# Side-chain swaps in a minibinder against a putative pre-16S rRNA nuclease

The site on this putative pre-16S rRNA nuclease from Phycisphaerae poses a mixed chemical problem: a binder must cover nonpolar side chains and exposed backbone while accommodating the acidic and basic groups around them.

Target sequence: MQAKRILAVDLGDKRTGLAIGDTETRMAAPFERLENLTPEALAAAIATIVAREQIDVLVCGVPLHADGSIGPRAKITEKFITLLEQASGKPVHRQDERLTSVDAEGRLAGHFTRKQKRQRVDALAAARILQDYLDAMA

Starting binder, 64 residues: SIPELLREMRREIKKYLPPGSPAWFIFMDILGALLRAYLKYRGNKAVEAIIAAIAEKSIAYIKQ

Co-folded model of the target and the binder:
């Protein structure tokens, strides 16, 4: 079986985190961060990365409420997935991912500035989404 | 194989280094770079040898 190259997207209000991995290694790593783009510009930028990195599949984190209900952020994410599929020409899978910023920030306390903590948390979030997706495939 | 070696490196980082410490982030960054290089260059024996050498030295250093 050919390995599938996967790019994960953690859509935020101002910042979008990207992570890359594949089905052979079943490992994810932080890849890139994009900031302050309109949804259309963001989808186009990701489509460029998809072509450049020869990505086969996209994974997008969907921020559901704790009870599994769909909130405003999940609706925004679903609309973005449509744009992303159209722009990239690649299938976009959904990952129901719940991350606590407290856990990540707690581990960083005492070693980094406030800005460095935010950057490290953001970089890890997309990788966690992709790693959970890869782990669930096994 | 390179996938097995990179997974081993991840395990050793988690086993020996305090989560969130500077050393933990340094080696997680190295691991990420090795993974990205492997994804880009797999099949190239010279590059795979470099990836393996760096991963093996990292593991040895972490376990000290």
């Amino acid at each position: 079986m050919q390995a599938k190259r996967i790019l994960a997207v953690d859509l935020g209000d101002k910042r979008t985190g990207l992570a890359i991995g594949d089905t052979e290694t079943r490992m994810a790593a932080p890849f890139e961060r994009l900031e302050n783009l309109t949804p259309e510009a963001l989808a186009a930028a990701i489509a460029t990365i998809v072509a450049r990195e020869q990505i086969d599949v996209l994974v997008c984190g969907v921020p559901l409420h704790a009870d599994g209900s769909i909130g405003p952020r999940a609706k925004i994410t679903e609309k973005f997935i449509t744009l992303l599929e159209q722009a990239s020409g690649k299938p976009v899978h959904r990952q129901d991912e719940r991350l606590t910023s407290v856990d990540a920030e707690g581990r960083l306390a005492g070693h980094f500035t406030r800005k460095q903590k935010r950057q490290r948390v953001d970089a890890l979030a997309a990788a966690r989404i992709l790693q959970d997706y890869l782990d669930a495939m096994a | 194989s390179i996938p097995e070696l990179l997974r081993e490196m991840r395990r050793e980082i988690k086993k020996y280094l305090p989560p969130g410490s500077p050393a933990w982030f340094i080696f997680m960054d190295i691991l990420g770079a090795l993974l990205r290089a492997y994804l880009k260059y797999r099949g190239n024996k010279a590059v795979e040898a470099i990836i393996a050498a760096i991963a093996e030295k990292s593991i040895a250093y972490i376990k000290q």

All structures are predicted, and each effect comes from comparing computed interfaces, not from measurement. Each candidate is built on the running best, and its swaps are kept only if it improves on that design.

1. With F25W and R42K, the binder is predicted to outperform the starting design. In the binder's second helix, the larger Trp25 keeps the contacts with target Leu108, Phe112 and Arg120 and adds Leu124. In the following loop, Lys42 pairs with target Glu24, giving up a salt bridge to Asp22 but also a close approach to the like-charged Arg5. Either swap may help, and both carry forward.

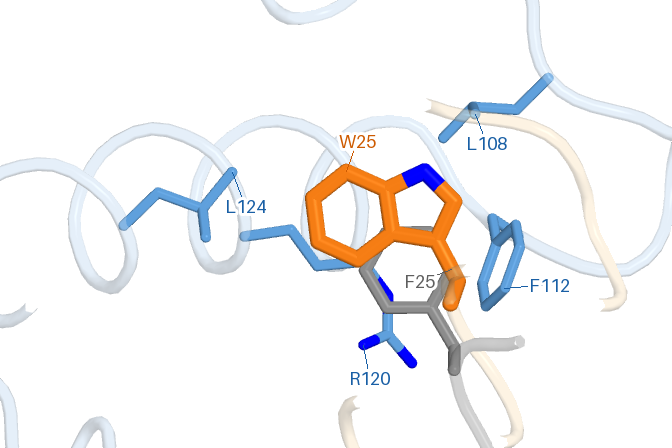
F25W beside target Leu108, Phe112, Arg120 and Leu124, with the old side chain gray, the new one orange and target residues blue. Dashes in these pictures mark polar contacts in a single prediction; the description keeps to bonds found in a majority of the models.

2. P22V with R36D is expected to bind far more loosely than the running best. Binder Arg36 had touched target Ile20 and hydrogen-bonded to the Pro30 backbone, a bond aspartate cannot donate, while binder Pro22 only grazed the target. No reliable pose emerges, so the cause is uncertain.

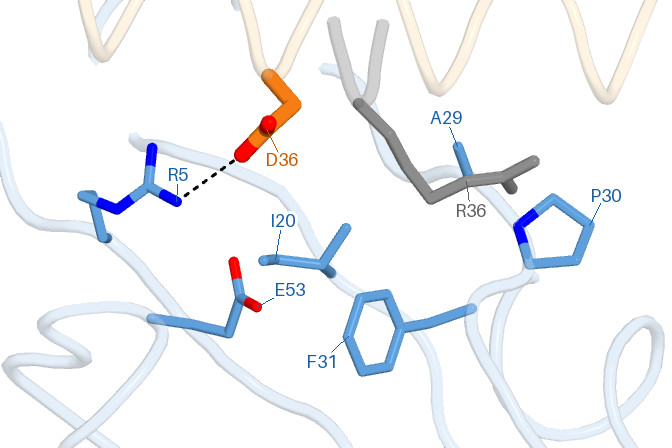
R36D with target Ile20, Pro30, Phe31 and Glu53.

3. Set against the running best, R10T with W25I is judged far worse in predicted binding. In the first helix, binder Arg10 had rested on target Met27 and hydrogen-bonded to Gln131, while binder Trp25 covered the patch around target Phe112. Both replacements are shorter, but the complex is too uncertain to show which loss matters.

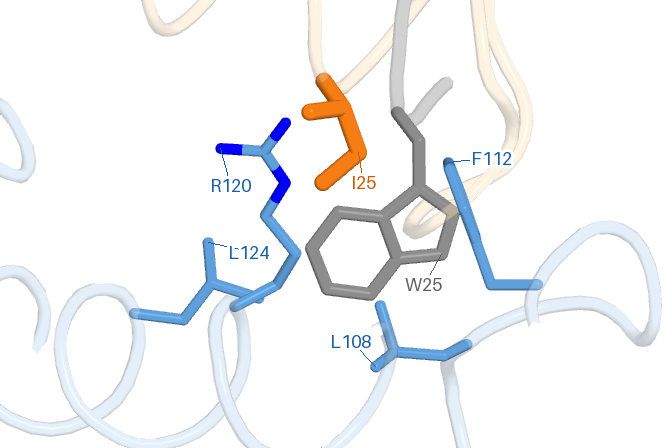
W25I with target Leu108, Phe112, Arg120 and Leu124.

4. The P3Q and L35Y candidate is modelled to bind far less strongly. Binder Pro3 had lain against target Glu24 and Thr25, and binder Leu35 against target Thr25, Met27, Ala28 and Ala29. Tyrosine may be too bulky for the leucine's seat, although there is no dependable pose to check.

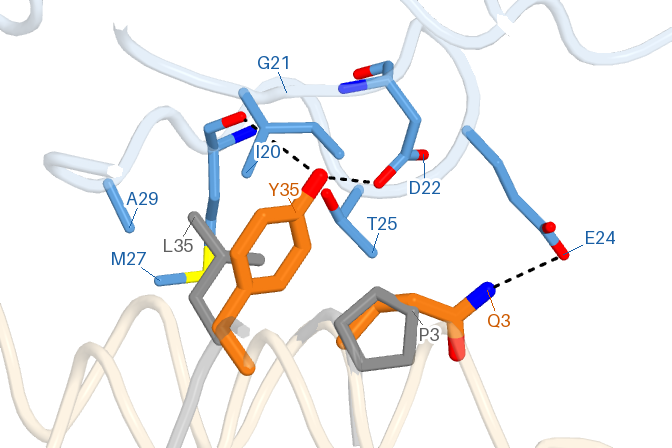
L35Y and P3Q with target Glu24, Thr25, Met27 and Ala29.

5. With W25L and L31M, the binder is predicted to underperform by a wide margin. Binder Leu25 keeps target Phe112 and Arg120 but loses Leu108 and Leu124, while binder Met31 touches target Met27 as leucine did. Reduced coverage at position 25 is visible, but may not account for so large a drop.

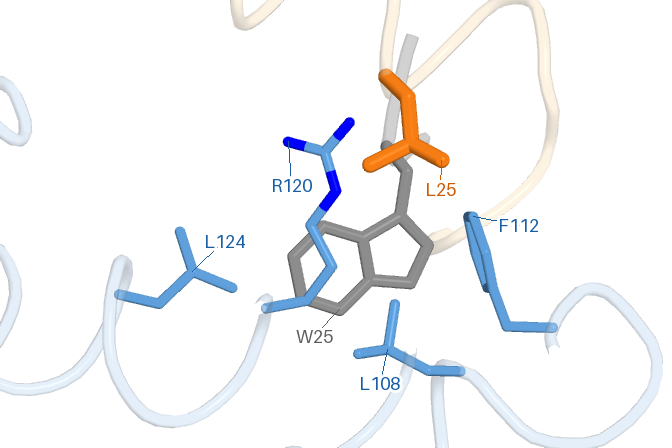
W25L with target Leu108, Phe112, Arg120 and Leu124.

6. M28R with K40R is expected to bind more tightly than the running best. Binder Lys40 had only brushed target Arg5, whereas Arg40 forms a salt bridge with target Glu53, despite the nearby Arg52. Binder Arg28 gains only a marginal contact with target Glu105. The new bridge is the likelier cause, and both swaps carry forward.

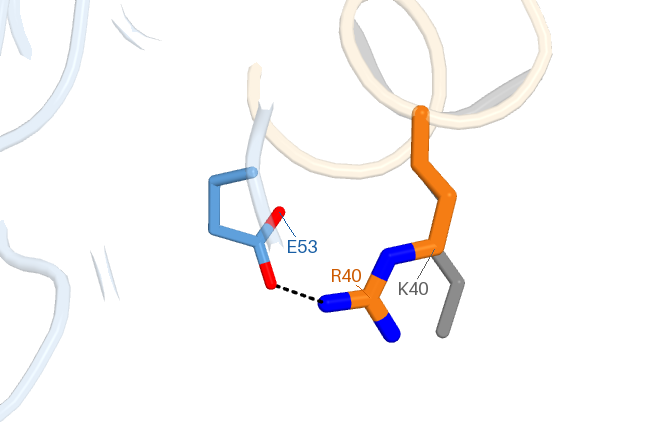
K40R with target Glu53.

7. Predicted binding is judged worse for P22A with K42E. Binder Lys42, which bridges target Asp22 and Glu24 in the running best, becomes an acid beside Glu24, suggesting repulsion. Binder Ala22 also loses most of the proline's contact with target His111.

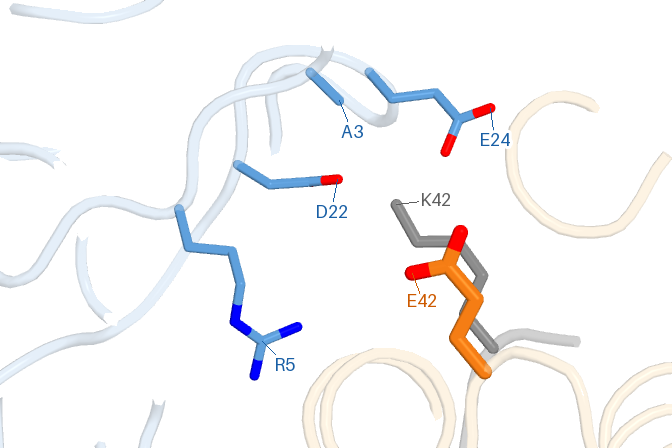
K42E with target Arg5, Asp22 and Glu24.

8. The W24Y and R40D candidate is modelled to bind less strongly. Binder Asp40 replaces the salt bridge to target Glu53 with a probably repulsive pairing of acids. Binder position 24 also loses contact with target Glu105, and binder Arg36 loses its bond to target Pro30.

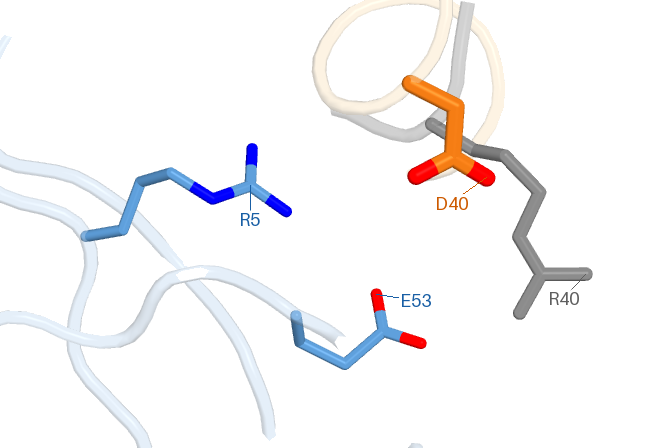
R40D with target Arg5 and Glu53.

9. With L6Q and L39K, the binder is predicted to underperform the running best. Binder Leu6 had covered target Met27, and binder Leu39 target Ile20, Gly21 and Asp22. The polar replacements hold none of these contacts and the pose changes, with Lys39 just reaching target Met1. The leucines plausibly help seat the helices.

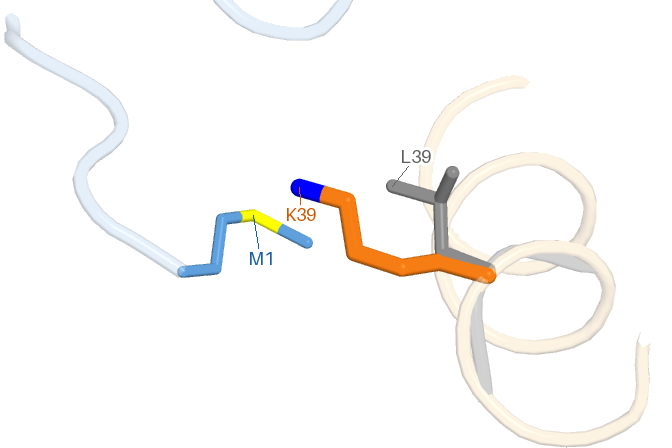
L39K near target Met1, with the old binder laid onto the new pose.

10. R10K with R40E is expected to bind far more loosely. Binder Lys10 preserves the contacts with target Met27 and Gln131. Binder Glu40, however, faces target Glu53, and the bond from binder Arg36 to target Pro30 is lost again. As in candidate 8, this points to an unsuitable charge at position 40, without excluding a cost from R10K.

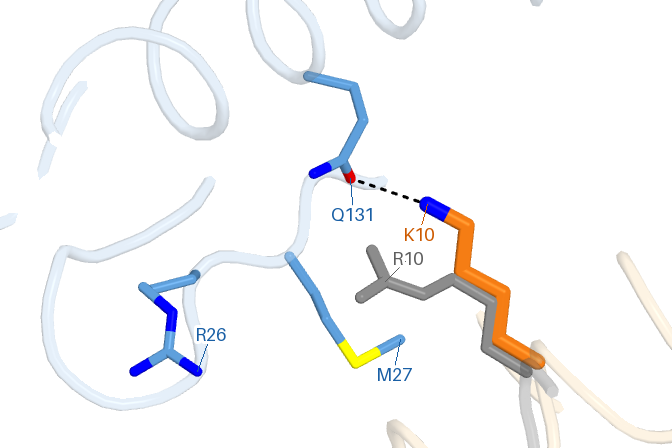
R10K with target Arg26, Met27 and Gln131.

11. Set against the running best, L31E with Y38L is judged far worse in predicted binding. Binder Tyr38 had lain across target Glu24 and Thr25 and hydrogen-bonded to Glu24; leucine has no hydroxyl and scarcely reaches Thr25. Binder Glu31 still meets target Met27, but placing a charge against methionine probably carries a desolvation cost.

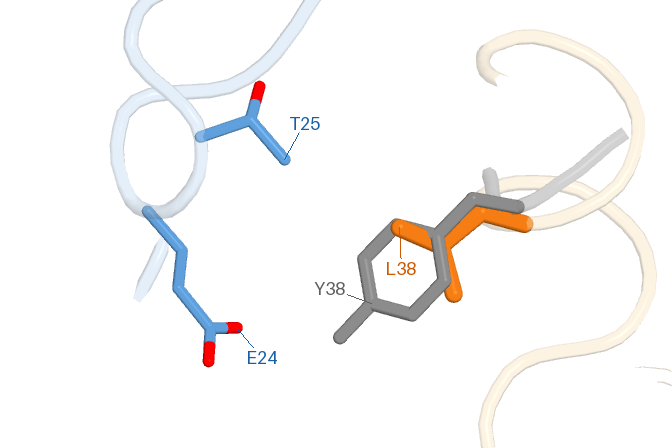
Y38L with target Glu24 and Thr25.

12. The L31M and G32Y candidate is modelled to bind more strongly. Binder Gly32 had hardly reached target Ala29, whereas the tyrosine covers Ala29, Pro30 and Leu124. Binder Met31 stays on target Met27, and binder Trp24 leaves target Glu105. Filling the space beside the glycine may explain the gain, though neither swap is tested alone. Both carry forward.

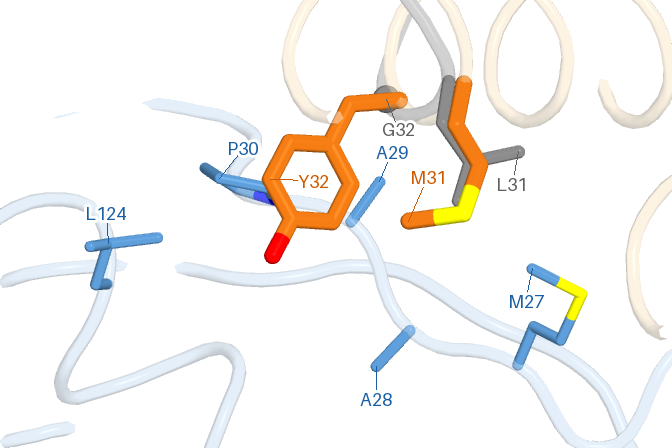
G32Y and L31M with target Met27, Ala29, Pro30 and Leu124.

13. With P3N and R7Y, the binder is predicted to fall far short of the running best. Binder Arg7 had hydrogen-bonded to the backbone of target Glu24 and Thr25; tyrosine loses both bonds and only skims Met27. Binder Asn3 retains little of the proline's packing, so both swaps probably loosen the hold on this target loop.

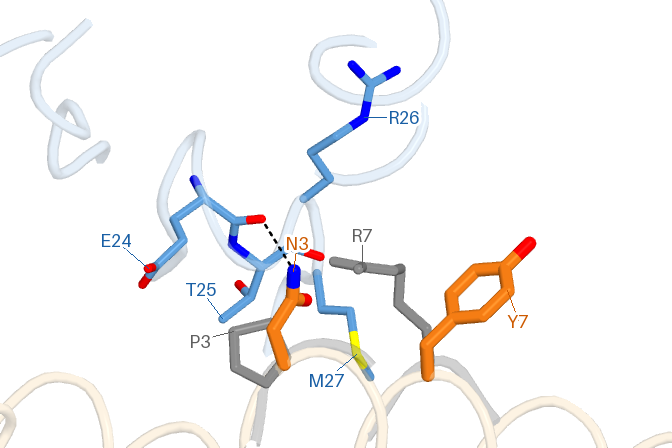
R7Y and P3N with target Glu24, Thr25, Arg26 and Met27.

14. W25I with Y32N is expected to bind about on par with the running best. Binder Ile25 touches target Leu108 and Phe112, giving up Arg120 and Leu124. Binder Asn32 keeps target Ala29 and Pro30, and binder Trp24 regains target Glu105. Large rings at 25 and 32 thus appear dispensable in this combination, which casts suspicion on R10T in candidate 3. Neither swap is kept.

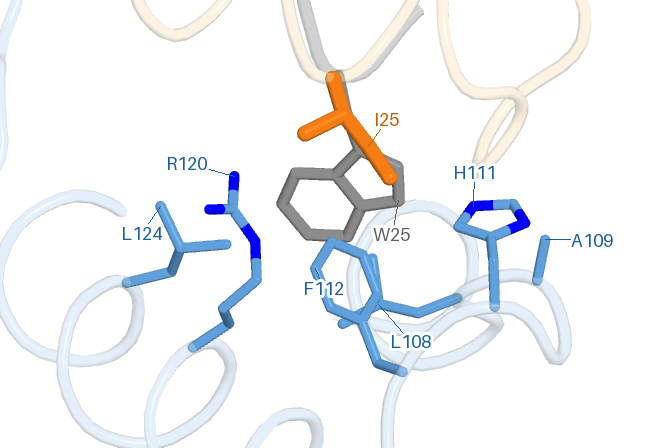
W25I with target Leu108, Phe112, Arg120 and Leu124.

15. Predicted binding is judged far worse for R36Y with Y38D. Binder Tyr36 trades the backbone bond to target Pro30 for packing on Ile20, Phe31 and Glu53 and a hydrogen bond to Glu53. Binder Asp38 loses the tyrosine's hold on target Glu24 and brings negative charge toward an acidic loop. The losses apparently outweigh the added contacts.

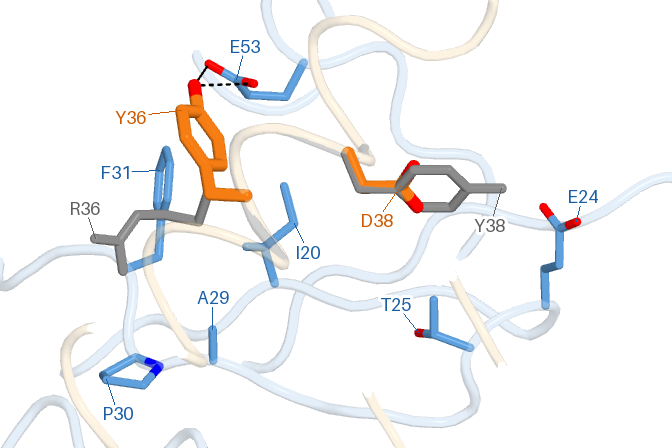
R36Y and Y38D with target Ile20, Glu24, Thr25, Pro30, Phe31 and Glu53.

16. The L35M and L39S candidate is modelled to bind far less strongly. Binder Met35 loses target Thr25, and the small Ser39 hydrogen-bonds to target Arg5 but uncovers Ile20, Gly21 and Asp22. Binder Arg36 and Arg40 also lose their bonds to target Pro30 and Glu53, suggesting that the leucines support neighbouring polar contacts.

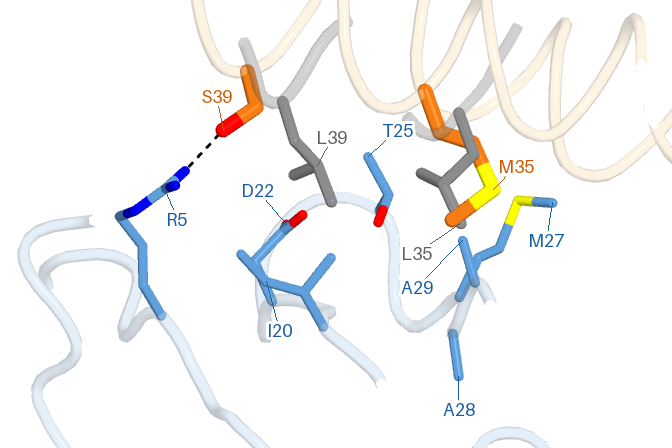
L35M and L39S with target Arg5, Ile20, Asp22, Thr25 and Met27.

17. With K45R and A46E, the binder is predicted to perform like the running best. Both positions lie in its third helix and make no consistent target contact before or after, which fits the neutral result. The swaps are not kept.

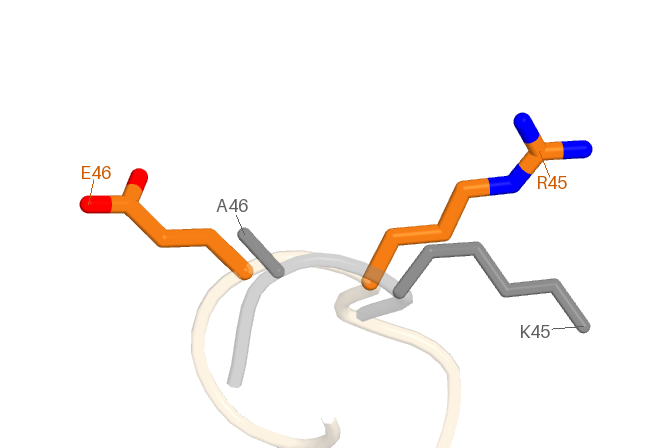
K45R and A46E, with no target residue close enough to draw.

18. L35Y with L39M is expected to bind far more loosely. Binder Tyr35 spreads onto target Ile20, Gly21 and Asp22, hydrogen-bonding to Asp22, while binder Met39 keeps only that aspartate and loses the backbone bond to target Arg5. Contacts also shift at binder Pro3, Arg10 and Pro22, so the ring may intrude on its neighbour's site and disturb the wider fit.

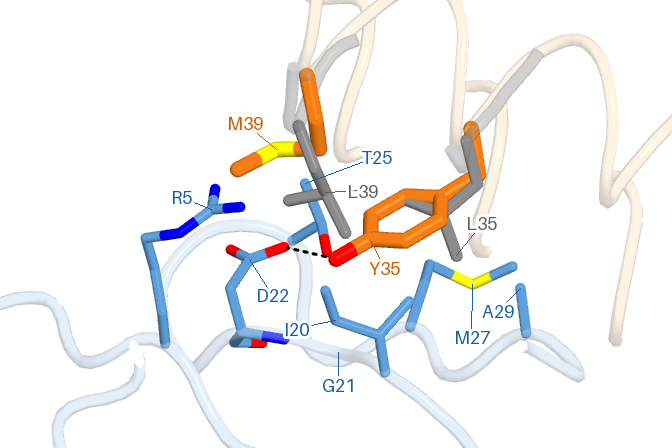
L35Y and L39M with target Arg5, Ile20, Gly21, Asp22 and Met27.

19. Set against the running best, Y32T with L39Y is judged far worse in predicted binding. Binder Thr32 keeps target Ala29 but loses Pro30 and Leu124. Binder Tyr39 retains the leucine's contacts and adds hydrogen bonds to target Asp22 and the Met27 backbone. Yet binder Pro22, Leu35 and Arg36 all lose contacts, perhaps because the helix sits less well.

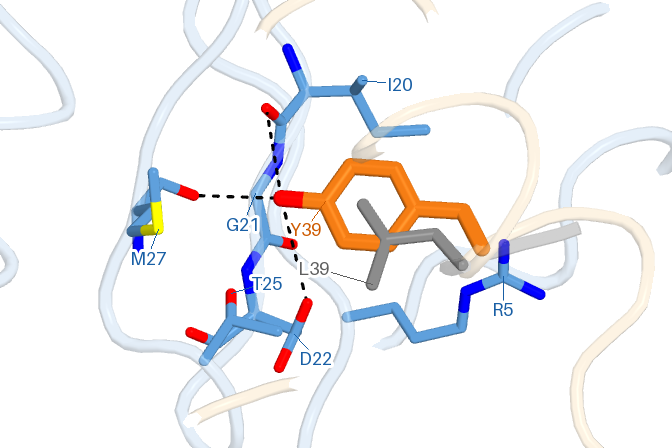
L39Y with target Arg5, Ile20, Asp22 and Met27.

The best design overall is candidate 12, which carries F25W, M28R, L31M, G32Y, K40R and R42K. Its interface is confidently modelled, and its predicted binding is far better than that of the starting design.

Final sequence: SIPELLREMRREIKKYLPPGSPAWWIFRDIMYALLRAYLRYKGNKAVEAIIAAIAEKSIAYIKQ

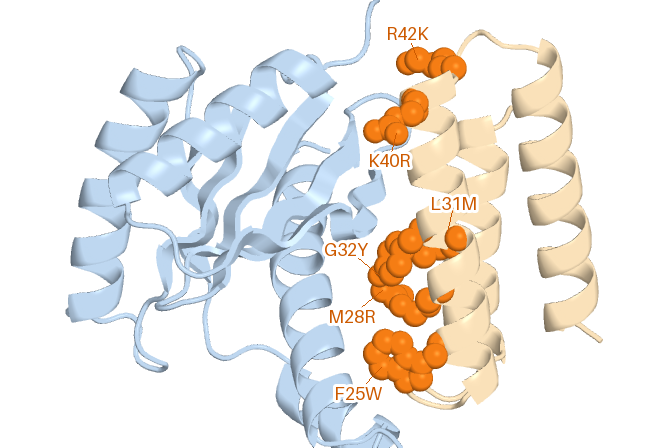
The whole final complex, with the target pale blue, the binder pale orange and side chains that differ from the start as orange spheres.

The predictions favor a nonpolar binder surface over the target strands running from Ile20 to Pro30: leucine at binder positions 6, 35 and 39, and methionine or leucine at 31. Position 32 does best with a side chain that reaches target Ala29 and Pro30, and position 25 with a hydrophobic group against target Phe112. Tyrosine and tryptophan serve there, though asparagine and isoleucine together do about as well.

Around this core, the favored binder holds the target's Glu24–Thr25 loop with Pro3, Arg7 and Tyr38, and uses Arg10 and Arg36 to hydrogen-bond to target Gln131 and the Pro30 backbone. Binder Arg40, Lys42 and the unvaried Asp29 complement target Glu53, Glu24 and Arg120, respectively.

Because all swaps come in pairs, preferences at single positions remain inferences. With that limit, the predictions disfavor acids at binder positions 31, 36, 38, 40 and 42, polar replacements for the core leucines, and tyrosine at 35 or 39, even where it adds hydrogen bonds.